# Reading a Glycine Loop and an Alanine-Lined Groove: UPF0235 protein Pla108_28850

The most distinctive residue of this site is a glycine. It sits in a loop at the end of a target helix, and with no side chain of its own it leaves the backbone open to whatever a binder brings. Around it lie small alanines, a few larger nonpolar residues, and charges of both signs.

The target is UPF0235 protein Pla108_28850, from Planctomycetota, and the binder is a minibinder built around two helices. Structures and outcomes alike are computed, not measured: a model predicted each complex, and its interface scores were compared to judge each replacement. Whether any of these designs really binds is unknown.

Target sequence: MSDDRLRSVLEPSASGVVVRVRAQPGARRNGVTGLRENELCVAVTAPPDRGRANDAVVCVLAAALGIAKGRVELVSGPTNRHKRFAASGVSLDEATLALRAALP

Starting design: DLEFFLAMIMQKMRALRKMMAALNKRIKEMKKNPKSGKDKKIIMEMEQELKEMKATFRRMSRAYMEMSDILEEEEKKKKKKKQ

Co-folded model of the target and the binder:
């Protein structure tokens, strides 16, 4: 899997990156599962209840990026499976490498 | 203490993430100005090291998630036991 595809799901920001996410609630396991178009697929066991699924995605992203949960914030798409999360304290290069390691 | 262990894993993951980024940058710089066949061998060794770091990072991320799930379930049991 090329770094170009991984960079397509990331936007650099002043304090870190923004991750474009496709949420997959009701899954058997929490985890980063792949890429689809320009989005990182994130499976969560939480039901499609929007608040619980969003909190679960925060946890998955924090673990995948190796940053504290408080550094991950939903910035768009609270009721949409197409979401954007800001991740602070991580550079574009760091996020790309971390997500590369986390993907199957 | 499970919470302490989780904090230690996260601290190690943060350190490893930064080391991977630094090594990757050094690999990219050497690829821009390769001078000899010795440079090719050094680059290959650095890429193998980075690959091993990525595998370690993935393993830590998975362990973090699994232990976080266990901690959450243990806290649920404590709440039910007090009721």
């Amino acid at each position: 899997m090329s770094d170009d595809r991984l960079r397509s799901v990331l936007e650099p920001s002043a304090s870190g990156v923004v991750v474009r996410v496709r949420a997959q609630p009701g899954a058997r396991r929490n985890g980063v599962t792949g890429l689809r178009e320009n989005e990182l697929c994130v499976a969560v066991t939480a039901p499609p209840d929007r608040g619980r699924a969003n909190d679960a995605v925060v946890c998955v992203l924090a673990a995948a990026l190796g940053i504290a949960k408080g550094r991950v914030e939903l910035v768009s798409g609270p009721t949409n499976r197409h979401k954007r999360f800001a991740a602070s304290g991580v550079s574009l290069d760091e996020a790309t490498l971390a997500l590369r390691a986390a993907l199957p | 203490d499970l919470e302490f262990f989780l904090a230690m894993i996260m601290q190690k993951m943060r350190a490893l993430r930064k080391m991977m980024a630094a090594l990757n940058k050094r690999i990219k710089e050497m690829k821009k100005n390769p001078k000899s066949g010795k440079d090719k061998k050094i680059i290959m060794e650095m890429e193998q090291e980075l690959k091993e770091m990525k595998a370690t990072f993935r393993r830590m991320s998975r362990a973090y998630m699994e232990m976080s799930d266990i901690l959450e379930e243990e806290e649920k049991k404590k709440k039910k036991k007090k009721q």

The glycine is target G66. In the starting model, binder helix 1 met it through M10 and M13, while R17 formed a salt bridge with target E94 and hydrogen-bonded to the backbone of L65 and G66. Binder helix 2 lay along target A63, A64, A98 and A101, with F57 central. Each candidate below was made from the running best, which at first was the starting design.

## 1. E to L at position 74

This candidate replaced a charged residue with a nonpolar one in helix 2 of the binder. E74 had no steady contact with the target.

Predicted binding was essentially unchanged, and the running best stayed in place. L74 found no steady contact either, which probably explains the flat result: a side chain facing away from the target has little to offer the interface.

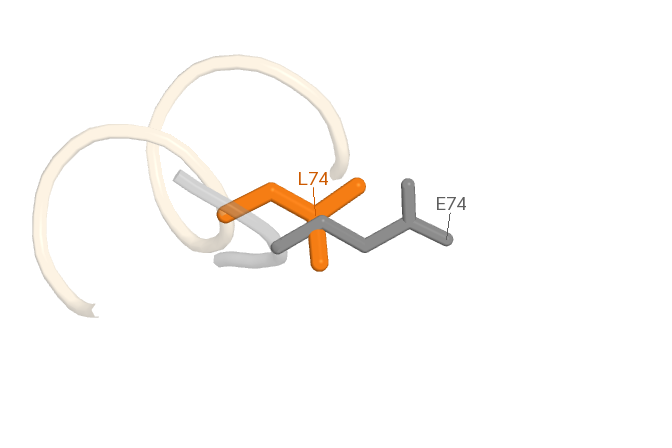
E to L at position 74, with the old side chain in gray and the new one in orange; no target residue, which would be blue, is close enough to be drawn. Throughout, dashed lines are the polar contacts of just the one model drawn; the text counts only contacts that most of the models share.

## 2. R to W at position 58

R58, in helix 2 of the binder, rested against target A101. The replacement exchanged its long, charged chain for a broad aromatic one.

The candidate underperformed the running best in silico and was set aside. W58 still met A101 and added A102, and binder K28 gained a salt bridge with target D3, so the contact list alone does not explain the loss. One inference is that a bulky ring fits poorly against such small alanines.

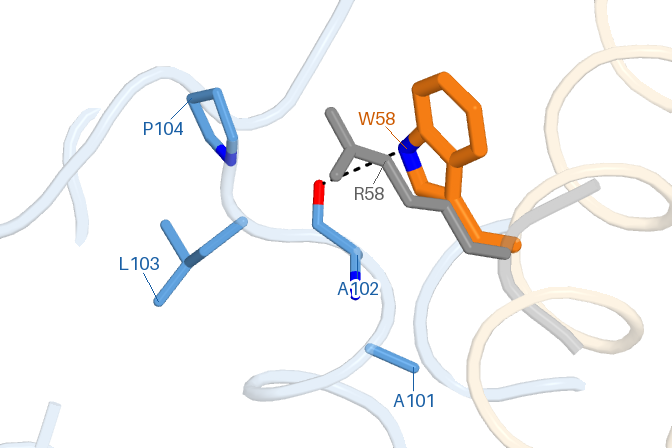
R to W at position 58, beside target residues A101, A102, L103 and P104.

## 3. R to F at position 58 and S to L at position 61

Two neighbors in binder helix 2 changed together. R58 leaned on target A101, and S61 hydrogen-bonded to the backbone of target A63.

The pair scored far below the running best, which was kept. The model could not settle on a reliable placement, so no new contacts can be read. Leucine cannot supply the hydrogen bond that serine's side chain made, a plausible part of the loss, but the two replacements were not separated.

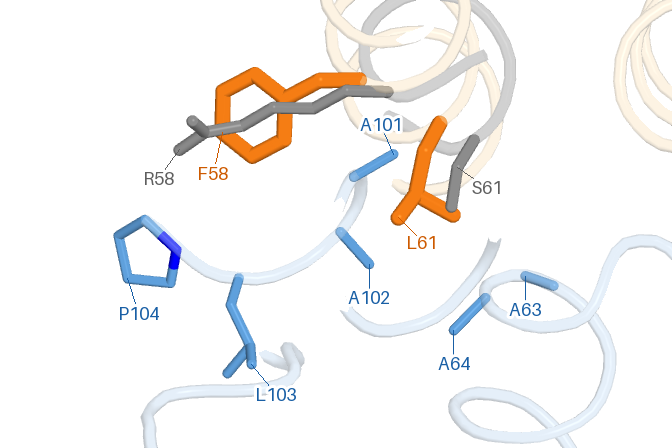
R to F at position 58 and S to L at position 61, near target residues A63, A64, A101, A102, L103 and P104.

## 4. E to A at position 45 and F to Y at position 57

E45, in binder helix 2, had no steady target contact. F57, in the same helix, was buried against target A64, G66, A98 and A101. The second replacement kept the aromatic ring and added a hydroxyl.

By the score, this candidate was greatly inferior, and the running best stood. Its interface was not predicted with confidence. The contacts do not explain the size of the drop, nor do they show which replacement caused it.

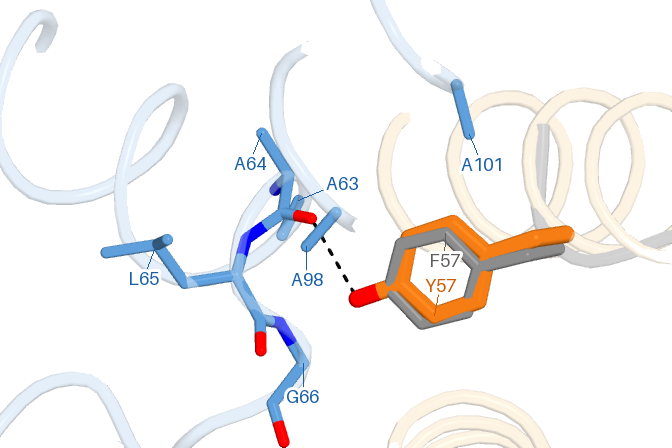
F to Y at position 57, among target residues A63, A64, L65, G66, A98 and A101.

## 5. K to Q at position 18 and A to N at position 21

Both positions are in binder helix 1, facing the acidic edge of the site. K18 held a salt bridge with target E94, and A21 touched the same residue.

There was a predicted loss, and the running best was retained. N21 still touched E94, but Q18 made only faint contact with it. The likeliest reason is the missing positive charge, since glutamine is neutral and cannot form a salt bridge, though N21 may have contributed.

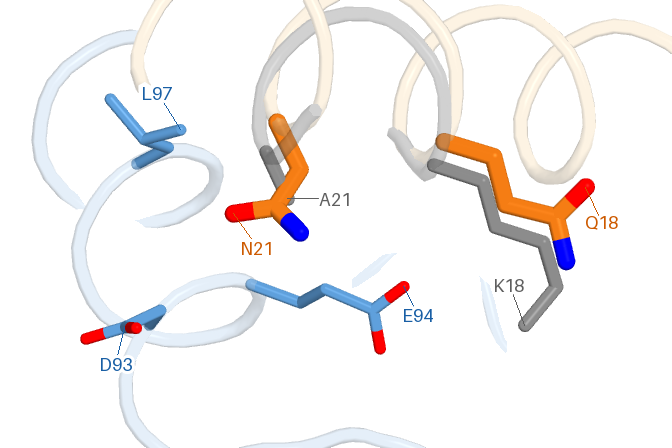
K to Q at position 18 and A to N at position 21, facing target residues D93, E94 and L97.

## 6. F to L at position 57 and S to N at position 61

This candidate returned to the center of binder helix 2. F57 covered target A64, G66, A98 and A101, while S61 hydrogen-bonded to the backbone of A63.

Predicted binding was greatly reduced, leaving the running best as it was. The new side chains had no dependable placement. Leucine is nonpolar like phenylalanine but lacks its flat ring, which may matter here; the share due to N61 is unknown.

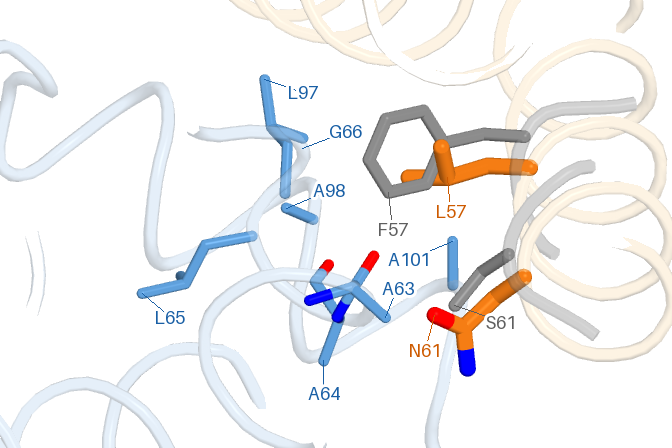
F to L at position 57 and S to N at position 61, laid onto the earlier design's pose, with target residues A63, A64, L65, G66, L97, A98 and A101.

## 7. M to S at position 20 and N to F at position 24

M20 and N24, about one turn apart in binder helix 1, both rested on target L97. The pair moved nonpolar bulk from one position to the other.

The candidate scored far below the running best, which was not displaced. Again the modelled interface was too uncertain to interpret. Serine is small and polar, so losing methionine's nonpolar cover over L97 is a reasonable suspect, but F24 cannot be excluded.

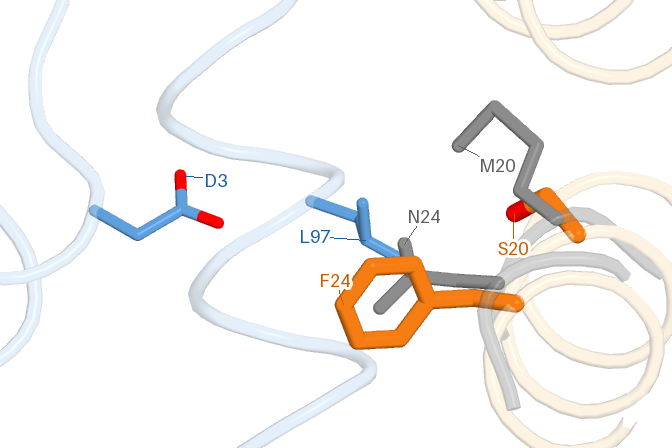
M to S at position 20 and N to F at position 24, near target residues D3 and L97.

## 8. M to L at position 10 and R to K at position 58

M10, in binder helix 1, sat against target G66 and I67. R58, in helix 2, lay against target A101. Both replacements were conservative: nonpolar for nonpolar, and positive for positive.

This candidate strongly outperformed its predecessor in silico and became the running best. L10 kept G66 and I67 and added A68, while K58 kept A101. Elsewhere, F57 gained L65 but gave up A64 and G66, and A21 lost E94. The wider nonpolar contact of L10 may have helped, but the pair was never split, so neither replacement can claim the gain.

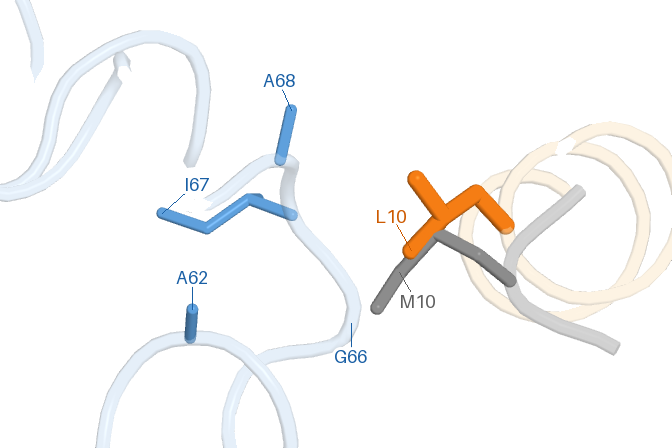
M to L at position 10, beside target residues A62, G66, I67 and A68.

## 9. M to L at position 65

From here, candidates carried L10 and K58. M65, near the far end of the helix 2 contact surface, touched target V60 and A63.

Predicted binding was about level with the running best, which did not change. L65 of the binder kept both contacts and added target C59. The two side chains are similar in size and both nonpolar, which probably accounts for the near-equivalence.

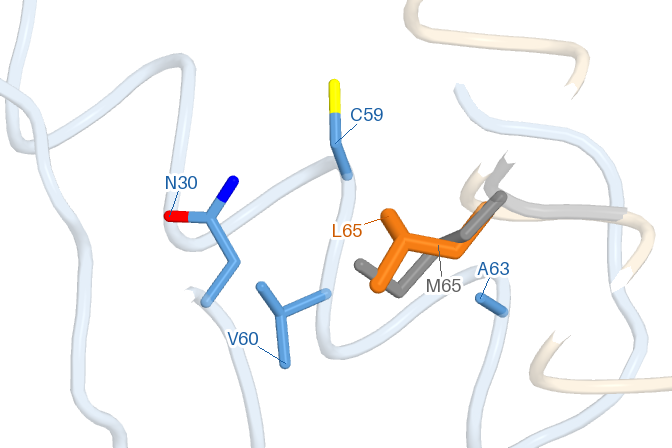
M to L at position 65, with target residues N30, C59, V60 and A63.

## 10. M to R at position 13 and Y to V at position 64

M13, in binder helix 1, rested on target G66. Y64, in helix 2, rested on target A63. One replacement introduced a charge, and the other removed an aromatic ring.

By the score, the candidate was far inferior, so the running best held. No trustworthy set of new contacts emerged. A charged arginine in place of nonpolar methionine may have been costly beside the glycine, but the loss of Y64 came with it and the effects cannot be divided.

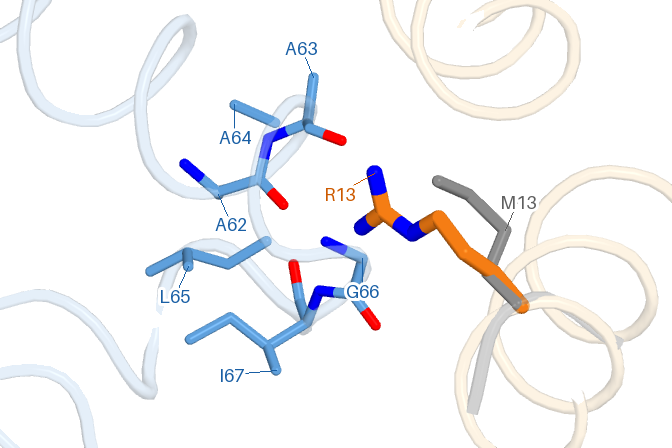
M to R at position 13, laid onto the earlier design's pose, with target residues A62, A63, A64, L65, G66 and I67.

## 11. F to A at position 57 and Y to F at position 64

In the running best, binder F57 was in contact with target L65 and A98, and Y64 with target A63. This candidate cut the first side chain to a methyl group and took the hydroxyl from the second.

A large predicted loss followed, and the running best was kept. The model gave no dependable placement. Alanine leaves much of F57's nonpolar surface unreplaced, the more drastic of the two changes, although F64 was not tested alone.

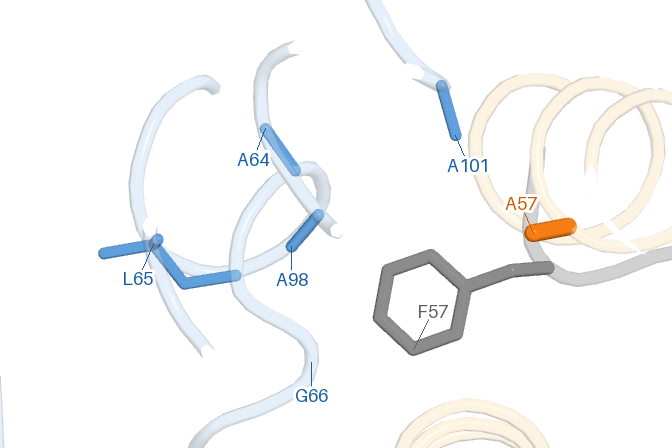
F to A at position 57, near target residues A64, L65, G66, A98 and A101.

## 12. K to L at position 54

K54, in binder helix 2, touched target A101 but also placed its positive charge close to target R100. The replacement was a nonpolar side chain.

The candidate scored above the running best and took its place. L54 met target L97, R100 and A101. K28 also gained a salt bridge with D3, and K58 a hydrogen bond to the backbone of L103, while R17 lost one to the backbone of G89. A likely reason is that leucine removed a like-charge clash and added nonpolar contact.

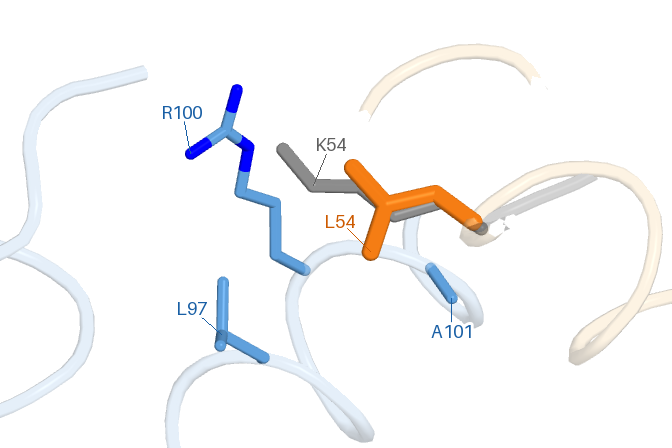
K to L at position 54, beside target residues L97, R100 and A101.

## 13. F to Y at position 57

The running best now carried L10, L54 and K58. Its F57 touched target L65, A98 and A101. Here the added hydroxyl was tested alone.

Predicted binding was unchanged in any meaningful way, and the running best remained. Y57 kept A98 and A101 and hydrogen-bonded to the backbone of L65 and G66, but lost its side-chain packing against L65. The new polar contact may have roughly paid for the lost nonpolar one.

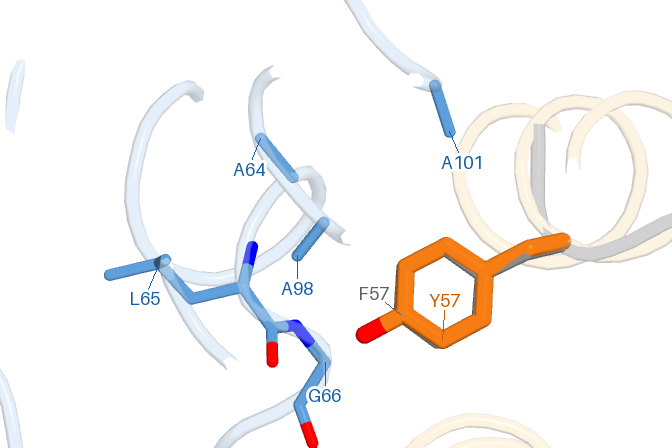
F to Y at position 57, among target residues A64, L65, G66, A98 and A101.

## 14. K to D at position 51 and Y to N at position 64

Both residues are in binder helix 2. K51 had no steady target contact, while Y64 rested on target A63. The first replacement reversed a charge, and the second exchanged a ring for a small polar group.

The score was close to that of the running best, which was not replaced. D51 formed a salt bridge with target R100, while N64 made only slight contact with A62 and A63. The new charge pairing may have offset the weaker contact at position 64.

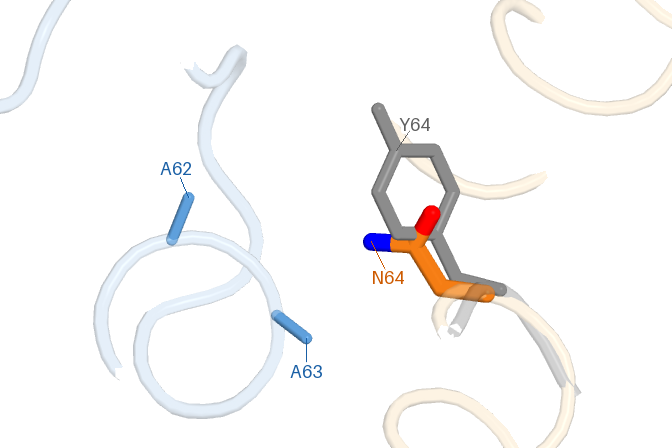
Y to N at position 64, near target residues A62 and A63.

## 15. L to I at position 54

L54, carried in the running best, touched target L97, R100 and A101. Isoleucine has the same number of atoms but branches closer to the backbone.

In silico, the two designs were nearly equal, and the running best stayed. I54 kept R100 and A101 but lost L97. Both side chains are nonpolar and similar in size, which probably matters more here than the one missing contact.

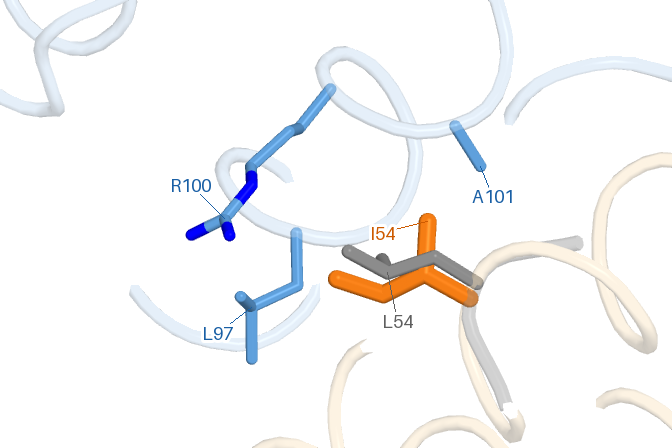
L to I at position 54, with target residues L97, R100 and A101.

## 16. D to S at position 1

D1 lies in the loop at the start of the binder and had no steady contact with the target. The replacement removed its negative charge.

The score barely moved, so the running best was unaltered. S1 made no steady contact either, and the distance from the interface is the simplest explanation.

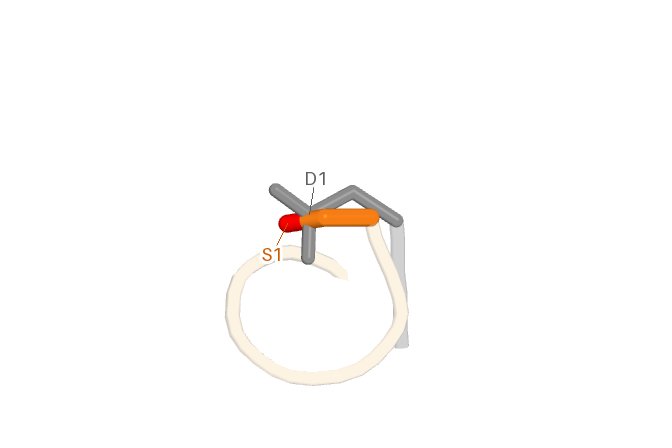
D to S at position 1; no target residue is close enough to be drawn.

## 17. N to Y at position 24 and F to Y at position 57

N24, in binder helix 1, touched target L97. F57, in helix 2, touched target L65, A98 and A101. Both became tyrosine.

Predicted binding stayed level with the running best, which was kept. Y24 retained L97 and hydrogen-bonded to target D3, but K28 lost its salt bridge with D3. Y57 held A98 and A101 and hydrogen-bonded to the backbone of L65 and G66. The exchange of one polar partner for another at D3 may explain why the extra contacts brought no gain.

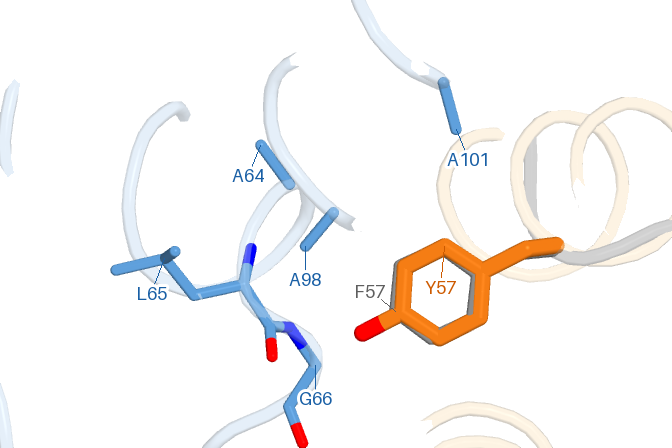
F to Y at position 57, near target residues A64, L65, G66, A98 and A101.

## 18. M to Q and L to Q at positions 13 and 50

M13, in binder helix 1, rested on target G66. L50, in helix 2, made only marginal contact with target R100. Both gave way to a neutral polar side chain.

The candidate was inferior by the score, and the running best remained. Q13 still met G66, and Q50 grazed L97 and R100. With contacts largely preserved, the loss more likely reflects polar groups replacing nonpolar ones, though the two positions were not separated.

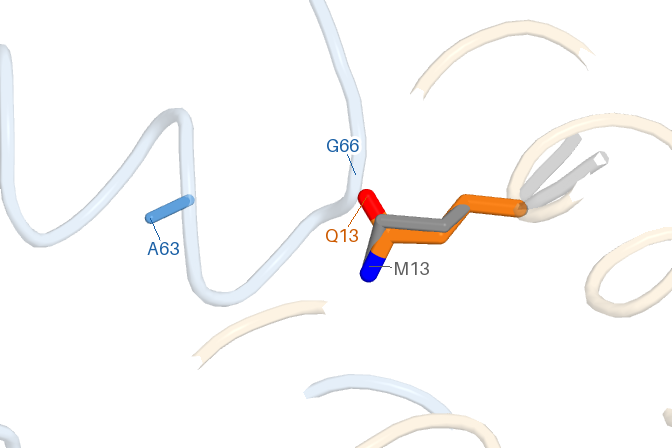
M to Q at position 13, beside target residues A63 and G66.

## 19. R to K at position 26

R26, in binder helix 1, had no steady contact with the target. The replacement preserved its positive charge.

Predicted binding was practically the same, and the running best was not replaced. K26 also made no steady contact, in keeping with a position that plays little direct part in the interface.

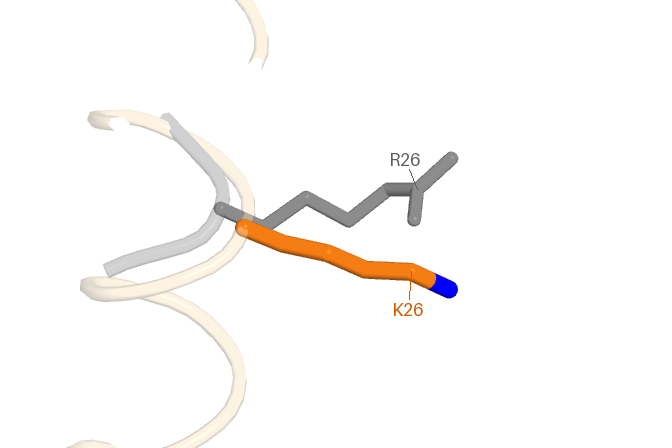
R to K at position 26; no target residue is close enough to be drawn.

## The best design

The overall best was the candidate that brought in L54, built on the one that brought in L10 and K58. Those three replacements are its only differences from the starting design, which it far outscored in silico, with a confidently predicted interface.

Final design: DLEFFLAMILQKMRALRKMMAALNKRIKEMKKNPKSGKDKKIIMEMEQELKEMLATFKRMSRAYMEMSDILEEEEKKKKKKKQ

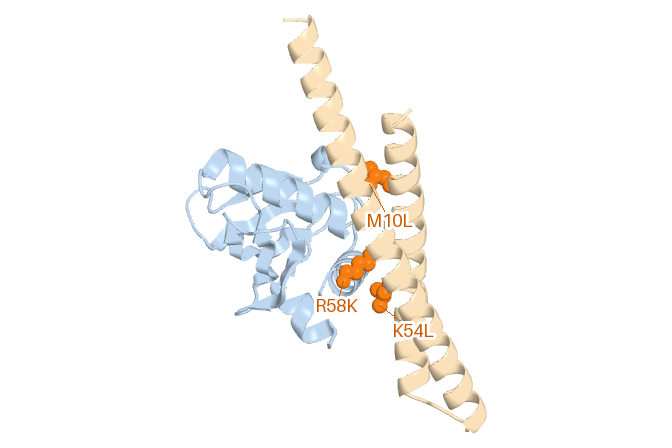
The whole final complex, with the target in pale blue, the binder in pale orange, and the side chains that differ from the start shown as orange spheres.

## What this target wants from a binder

The predictions favor a nonpolar ridge on helix 1 against the glycine loop and L97 of the target. Leucine at position 10 belonged to the strongest step, though always alongside K58. Methionine is the safer choice at 13, where arginine and glutamine both appeared in losing pairs, and at 20, where serine did. Position 24 is less clear: phenylalanine appeared in a losing pair, tyrosine in a neutral one.

Beside that ridge, positive charge suits target E94. R17 and K18 both form salt bridges with it in the final model, and the pair that neutralized K18 lost ground. R17 itself was never varied.

On helix 2, the clearest lesson is at position 54: a nonpolar side chain is favored over lysine near target R100, and leucine and isoleucine score alike. Position 57 appears to want an aromatic ring. Tyrosine matched phenylalanine in the later background, while leucine and alanine fell in losing pairs; tyrosine's early failure alongside A45 remains unexplained. At 58, lysine is favored in company with L10, whereas tryptophan lost alone and phenylalanine lost in a pair. Serine at 61 is worth keeping for its hydrogen bond to the backbone of A63, since both pairs that replaced it fell sharply. Position 65 accepts methionine or leucine. Position 64 remains open, because asparagine was tolerated alongside D51, but valine and phenylalanine were tried only in pairs that failed.

What the predictions advise against is polar or charged groups in place of the methionine beside G66, bulky rings against the alanines near position 58, and positive charge at position 54 close to R100. Replacements at 1, 26 and 74, away from the target, changed little, so effort is better spent on the contact surface.